The target is a TipAS antibiotic-recognition domain-containing protein from Actinomycetes, possibly a single domain of it. Its site is mostly helical and rich in aromatic and aliphatic side chains, with a few loop residues contributing.

Target sequence: MTDARAGVRPGSAAANELAERHRASVGAYFDCAHSMQVCLGRPFVTDPGYRAFYDGVAPGLAVWLRDVVDANARAHGVDPEAAVWE

Starting nanobody (VHH): QVQLVESGGGPVEAGGSLRLSCAASGRTFSGQHLAWFRQAPGKEREFLSVLLWNLNKTSIADSVKGRFTMSRDPAKITVYLQMNGLKPEDTAVYYCAAIILFFVSEDGFSLPYSDWGQGTQVTVSS

Predicted complex (target, then binder):
Amino acid sequence: MTDARAGVRPGSAAANELAERHRASVGAYFDCAHSMQVCLGRPFVTDPGYRAFYDGVAPGLAVWLRDVVDANARAHGVDPEAAVWE
Amino acid sequence: QVQLVESGGGPVEAGGSLRLSCAASGRTFSGQHLAWFRQAPGKEREFLSVLLWNLNKTSIADSVKGRFTMSRDPAKITVYLQMNGLKPEDTAVYYCAAIILFFVSEDGFSLPYSDWGQGTQVTVSS
């Protein structure tokens, strides 16, 4: 598998589009607000199991996923540092 | 790969209650969430509830909200579906699923992925 992060930087239009597709897909289970997606992303940097799992797929993938989610939330008016599950 | 074993199904009279269990074993990590679905004869599989393991948050489908609740055993990878006020239309095979919300596929971007148990039959008589 090619590293999907090549040329797709957090905060770019392409990255934001990917984050929005992910939110829509999570909609199969619950309405996933931007603040909720931020909460789902926090374990990528706070949970060693997440870090190990995703960085095992590709180096730096865990942090990249968190950064993509947080940047997209900022683009939609949500401060990732203040986001709560709602 | 996670193995999922559902139990607790069976016949029950309308108005009654059942508690389903799903035990997960094999490779697990805190980003694998557990969910309940059901499938009635001739219908599409219906989402019922999910427990987001690392957040300990639950989402319940509107169709069963107020009657079904989901909980977990924090000592093991086991979740429960408490079903109260059962109706004949709740008759279905009930499935446990393991969900990774950020599943990274061969195509590069993460999308949710589900893996399924074999199911347990619930039959509600009137």

All structures here are predicted, and all outcomes come from scoring their interfaces, with nothing measured. Each step mutates the template, the best design so far. Numbering is sequential along each chain, and residues belong to the binder unless marked as the target's.

## Step 1

F29->V + S59->G shrinks a CDR1 ring lying against target Y50, F53 and Y54, and a CDR2 serine against target F30. The variant comes out far behind in the prediction. V29 keeps only target F53, and G59 just grazes target F30. Lost packing at either position could be responsible.

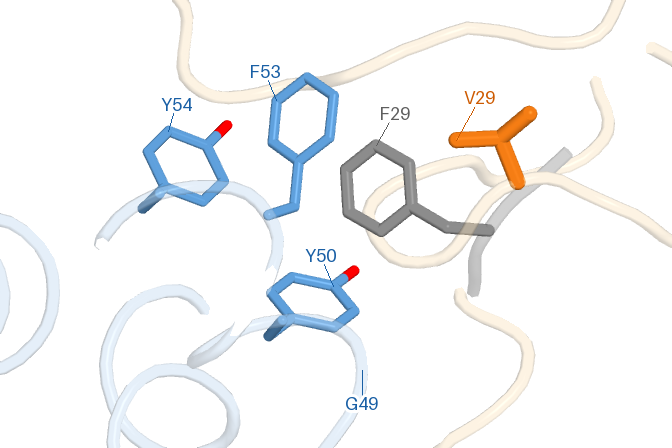
F29->V beside target Y50, F53 and Y54, with the old side chain gray, the new one orange and target residues blue. Throughout, dashed lines are the polar contacts of just the one model drawn; the text counts only contacts that most of the models share.

## Step 2

F29->G + F109->V removes the same ring and another in CDR3 that meets target L18, H22 and W64. By the score, the result is inferior. G29 has no lasting contact and V109 only brushes target H22, suggesting that neither is large enough to reach its patch.

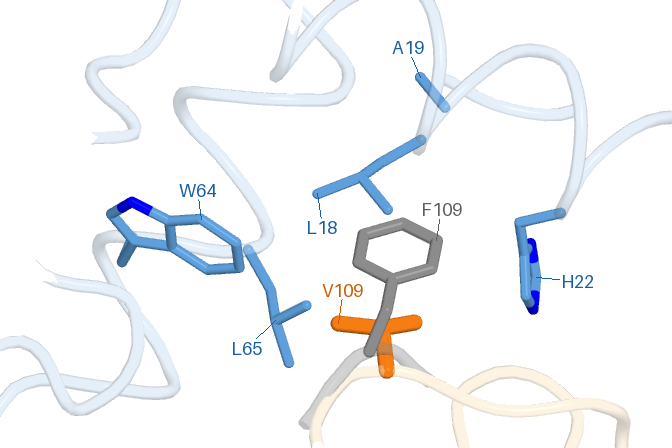
F109->V with target L18, H22 and W64.

## Step 3

F29->Y + G108->F adds a hydroxyl to the ring on target Y50, F53 and Y54, and replaces a CDR3 glycine that grazes target A4. This pair comes out behind in the prediction. F108 settles against target A4, L61 and W64, but Y29 disengages. The CDR1 loss may outweigh the added nonpolar contact.

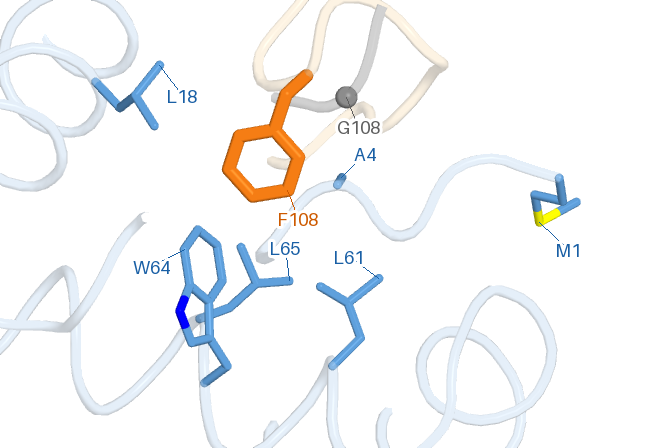
G108->F with target A4, L61 and W64.

## Step 4

N54->V + F109->A changes a CDR2 asparagine hydrogen-bonded to target Y50 and the ring on target L18, H22 and W64. The design is far inferior by the score. V54 meets target P43, D47 and Y50 without the hydrogen bond, while A109 scarcely reaches target L18. Both the missing bond and the missing ring are plausible costs.

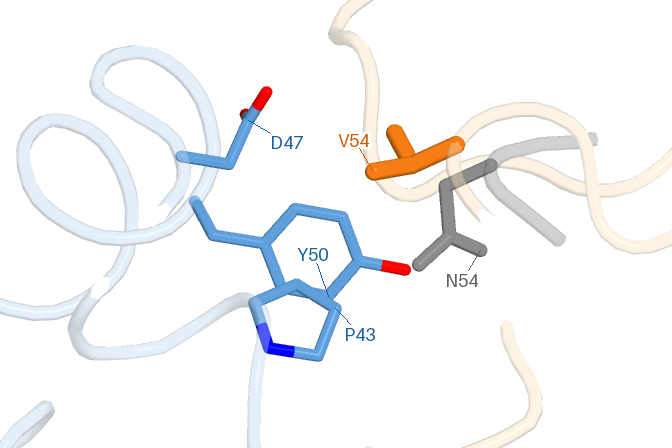
N54->V with target P43, D47 and Y50.

## Step 5

K57->M + P112->H replaces a CDR2 lysine resting on target W85 and a CDR3 proline on target S25, V26 and Y29. The prediction puts it about level, and the template stays. M57 keeps target W85, H112 loses steady contact, and the pose shifts. New hydrogen bonds from H33 and the Q32 backbone to target Y50 may offset the losses.

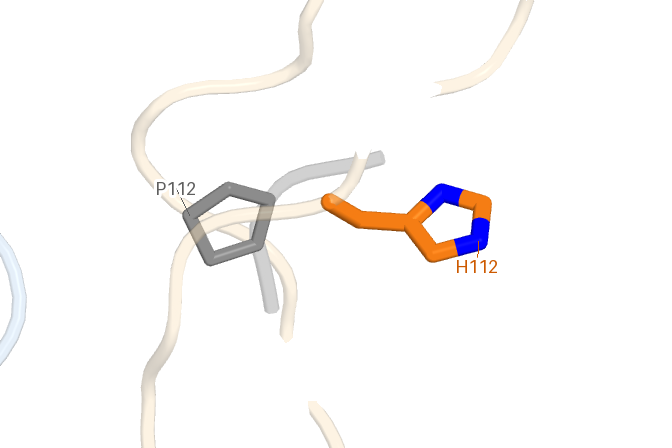
P112->H, with the old binder laid onto the new pose and no target residue near enough to draw.

## Step 6

G108->R + L111->Y alters two CDR3 residues in light contact, the first with target A4 and the second with target R21, H22 and S25. The variant comes out ahead in the prediction and becomes the template. R108 still only grazes target A4, and Y111 skims target H22 and S25. These contacts do not explain the gain.

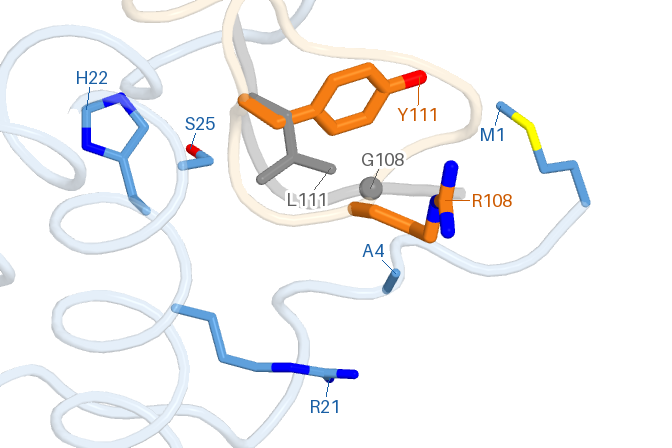
G108->R + L111->Y with target A4, R21, H22 and S25.

## Step 7

F109->W + P112->H enlarges the ring now among target L18, A19, H22, W64 and L65, and replaces the proline on target S25, V26 and Y29. By the score it is far inferior. In a shifted pose, W109 meets target L18 and R21, H112 disengages, and the L101 backbone loses its hydrogen bond to target H22. Since H112 is tolerated in step 5, an oversized W109 is the likelier cause.

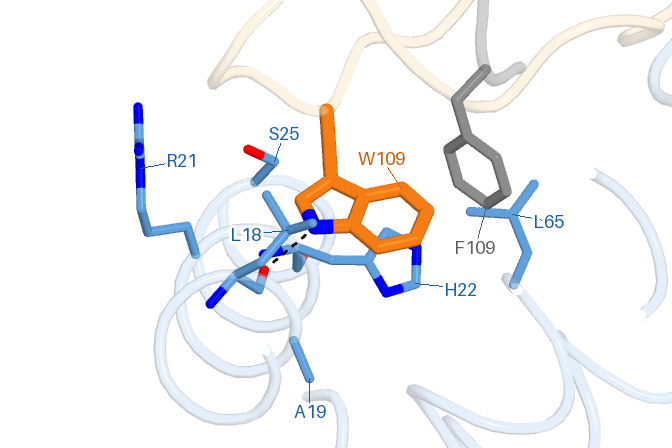
F109->W near target L18, R21 and H22, with the old binder laid onto the new pose.

## Step 8

F29->Y + E106->A changes the ring on target Y50, F53 and Y54, along with a CDR3 glutamate lacking steady contact. It comes out behind the template in the prediction. Y29 retains only target F53, and A106 brushes target T2 and D3. As in step 3, the hydroxyl seems to suit this aromatic patch poorly.

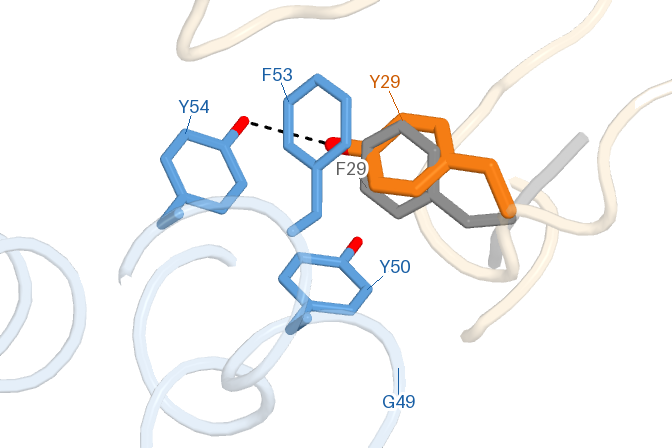
F29->Y with target Y50, F53 and Y54.

## Step 9

S30->A + Y111->L removes a CDR1 hydroxyl bonded to target D47 and reverts the tyrosine skimming target H22 and S25. The combination is inferior by the score. A30 only grazes target D47, G49 and Y50, L111 brushes target S25, and N54 loses its bond to target Y50. The lost hydrogen bonds probably matter, though the reversion may too.

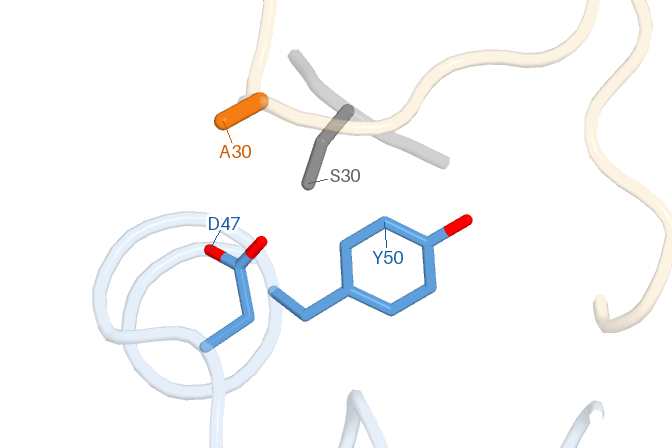
S30->A with target D47 and Y50.

## Step 10

K57->F + F102->M replaces the lysine on target W85 and a CDR3 ring surrounded by target H22, L40, F44, Y54 and V69. The prediction leaves this variant far behind. F57 adds target F30, but the pose moves, and M102 lies against target Y50, F53 and Y54 without the former backbone hydrogen bond to target Y54. Taking the ring from its pocket is probably the main cost.

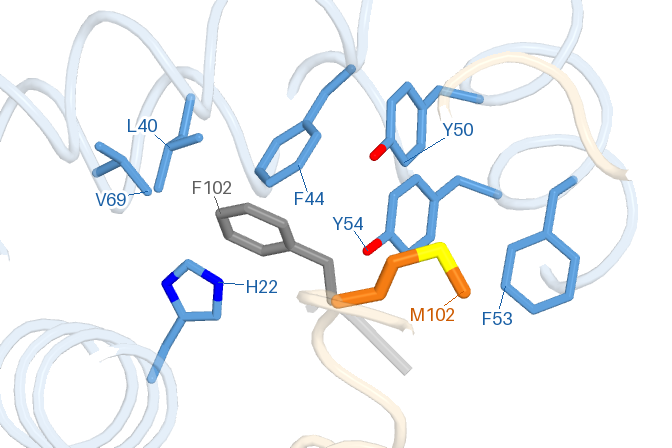
F102->M with target H22, L40, F44, Y54 and V69.

## Step 11

S59->L + P112->W enlarges a serine grazing target Y29 and F30 and the proline on target S25, V26 and Y29. The outcome is far inferior by the score. The binder cannot be placed reliably, so there are no contacts to interpret, and crowding is only a guess.

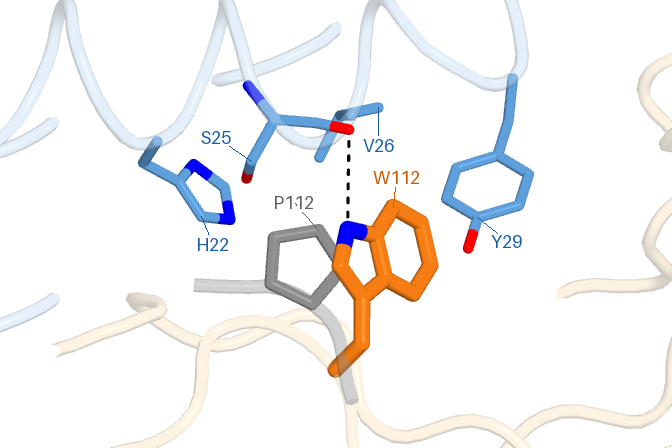
P112->W with target H22, S25, V26 and Y29.

## Step 12

K57->W + R108->G exchanges the lysine on target W85 and reverts the arginine grazing target A4. Superior by the score, this becomes the template. W57 spans target F30, M36 and W85, while G108 makes no steady contact. The broad indole likely covers this nonpolar patch better than lysine, although its effect is not isolated.

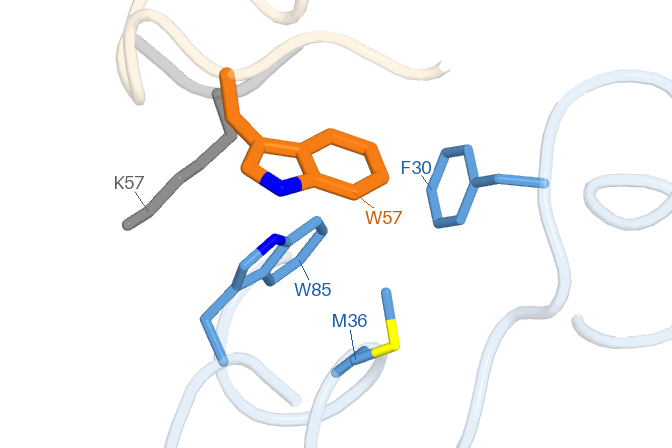
K57->W with target F30, M36 and W85.

## Step 13

E106->P + S110->G changes CDR3 residues that brush target M1 and H22, respectively. The design comes out roughly even in the prediction and is not kept. P106 grazes target A4 and G110 target H22, while F109 trades target R21 for target H22 and L65. Both mutated positions appear peripheral.

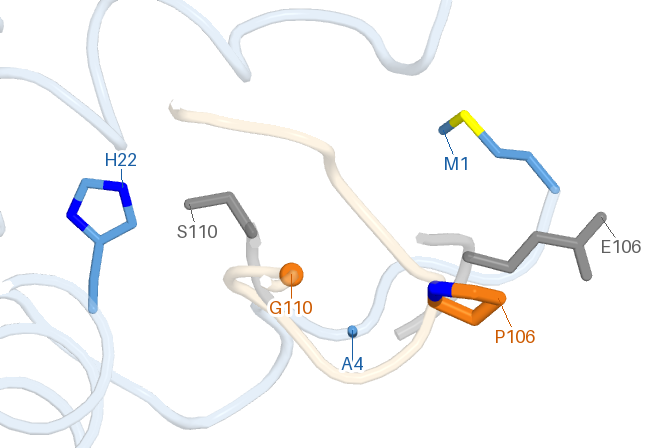
E106->P + S110->G with target M1, A4 and H22.

## Step 14

T28->V + S105->P replaces a CDR1 threonine just reaching target F53 and a CDR3 serine just reaching target M1. The pair comes out ahead in the prediction, and both mutations enter the template. Neither new residue touches the target consistently, so contacts offer no explanation. Proline might steady the loop.

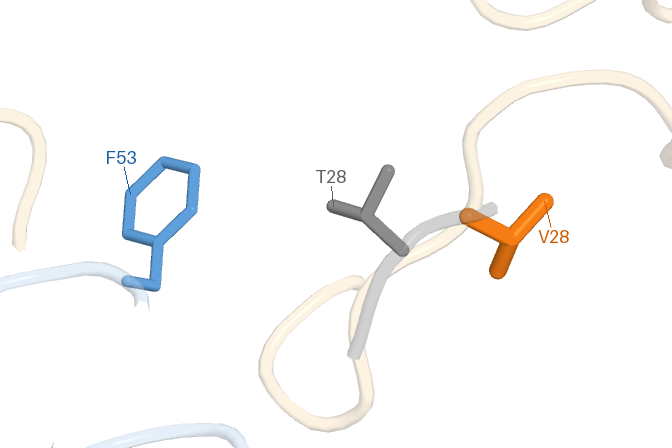
T28->V with target F53.

## Step 15

P105->E + E106->L replaces that proline, which has no steady partner, and a glutamate now grazing target T2. By the score, the variant is far inferior. E105 stays out of contact and L106 meets target L65, but the pose shifts, taking V104 off target L61 and F109 off target L18. CDR3 may have lost a favorable shape.

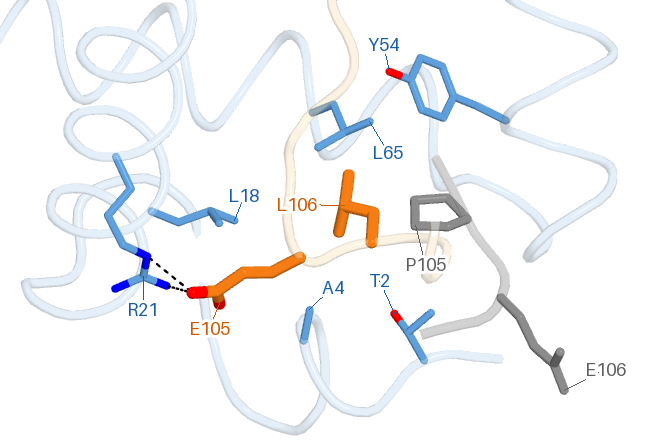
P105->E + E106->L near target T2, L18 and L65, with the old binder laid onto the new pose.

## Step 16

L55->P + S59->K changes a CDR2 leucine on target W85 and the serine grazing target Y29 and F30. In the prediction it comes out behind. The new residues keep the same contacts, leaving the drop unexplained. Backbone strain from proline or a charge beside nonpolar rings could contribute.

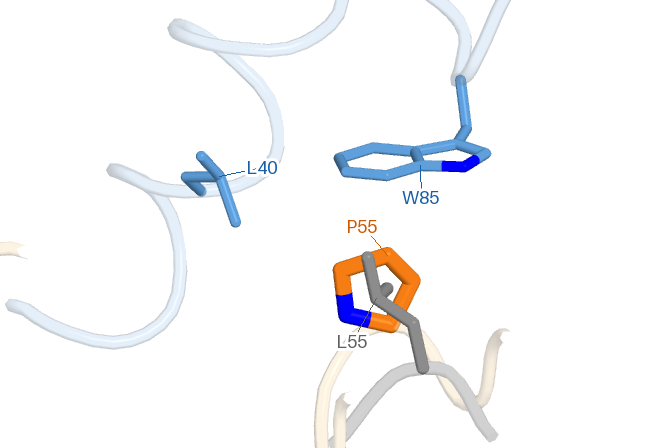
L55->P with target L40 and W85.

## Step 17

S30->W + L52->P replaces the serine bonded to target D47 and a CDR2 leucine against target F30 and W85. This design is far inferior by the score. No dependable pose emerges. Tryptophan may be too bulky, or proline may distort CDR2, but neither idea can be checked against contacts.

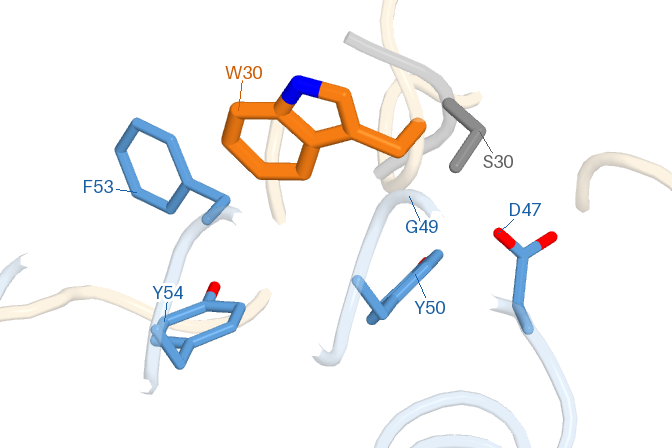
S30->W with target D47, G49 and Y50.

## Step 18

V28->T + W57->K reverts a valine without steady contact and the tryptophan on target F30, M36 and W85. The double reversion comes out far behind in the prediction. T28 remains out of contact, and K57 holds only target W85. Together with step 12, this points to the lost indole, though position 28 may contribute.

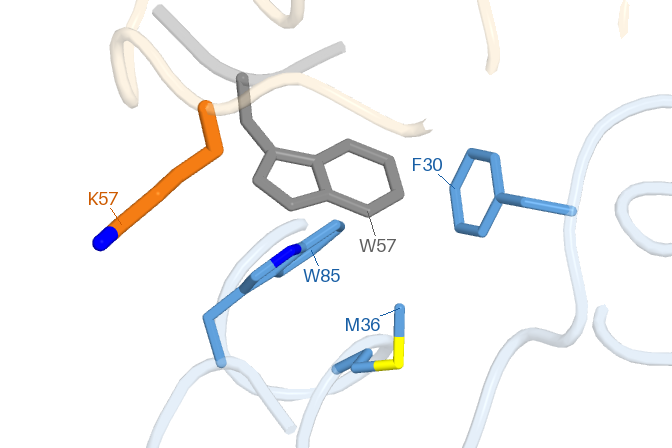
W57->K with target F30, M36 and W85.

## The resulting design

The best design is the template from step 14, carrying T28->V + K57->W + S105->P + L111->Y. It comes out far ahead of the start in the prediction, with a confidently modelled interface.

Final sequence: QVQLVESGGGPVEAGGSLRLSCAASGRVFSGQHLAWFRQAPGKEREFLSVLLWNLNWTSIADSVKGRFTMSRDPAKITVYLQMNGLKPEDTAVYYCAAIILFFVPEDGFSYPYSDWGQGTQVTVSS

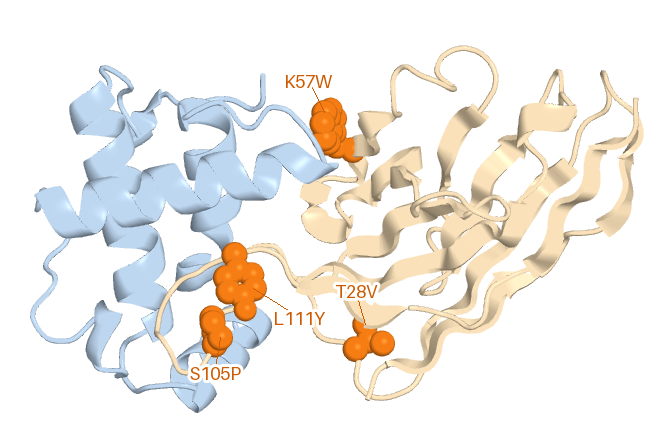
The final complex, with the target pale blue, the binder pale orange and side chains that differ from the start as orange spheres.

The predictions favor a largely nonpolar interface built around CDR3. F102 fills the pocket lined by target H22, L40, F44, Y54 and V69, while the L101 and F102 backbones hydrogen-bond to target H22 and Y54, respectively. Aliphatic V104 meets target L61, F109 meets target L18, and I99, P112 and framework F47 gather around target Y29.

In CDR1, the predictions favor phenylalanine at 29 for target Y50, F53 and Y54, and a small hydrogen-bond donor at 30 for target D47. In CDR2, they favor tryptophan at 57 across target F30, M36 and W85, supported by leucines at 52 and 55. V28, P105 and Y111 are worth retaining, although their individual roles are unresolved.

Because every mutation comes paired with another, the cautions are inferences. The predictions argue against shrinking or enlarging F29 and F109, removing the ring at 102, putting proline at 52 or 55, and trading established aromatic packing for new contacts elsewhere.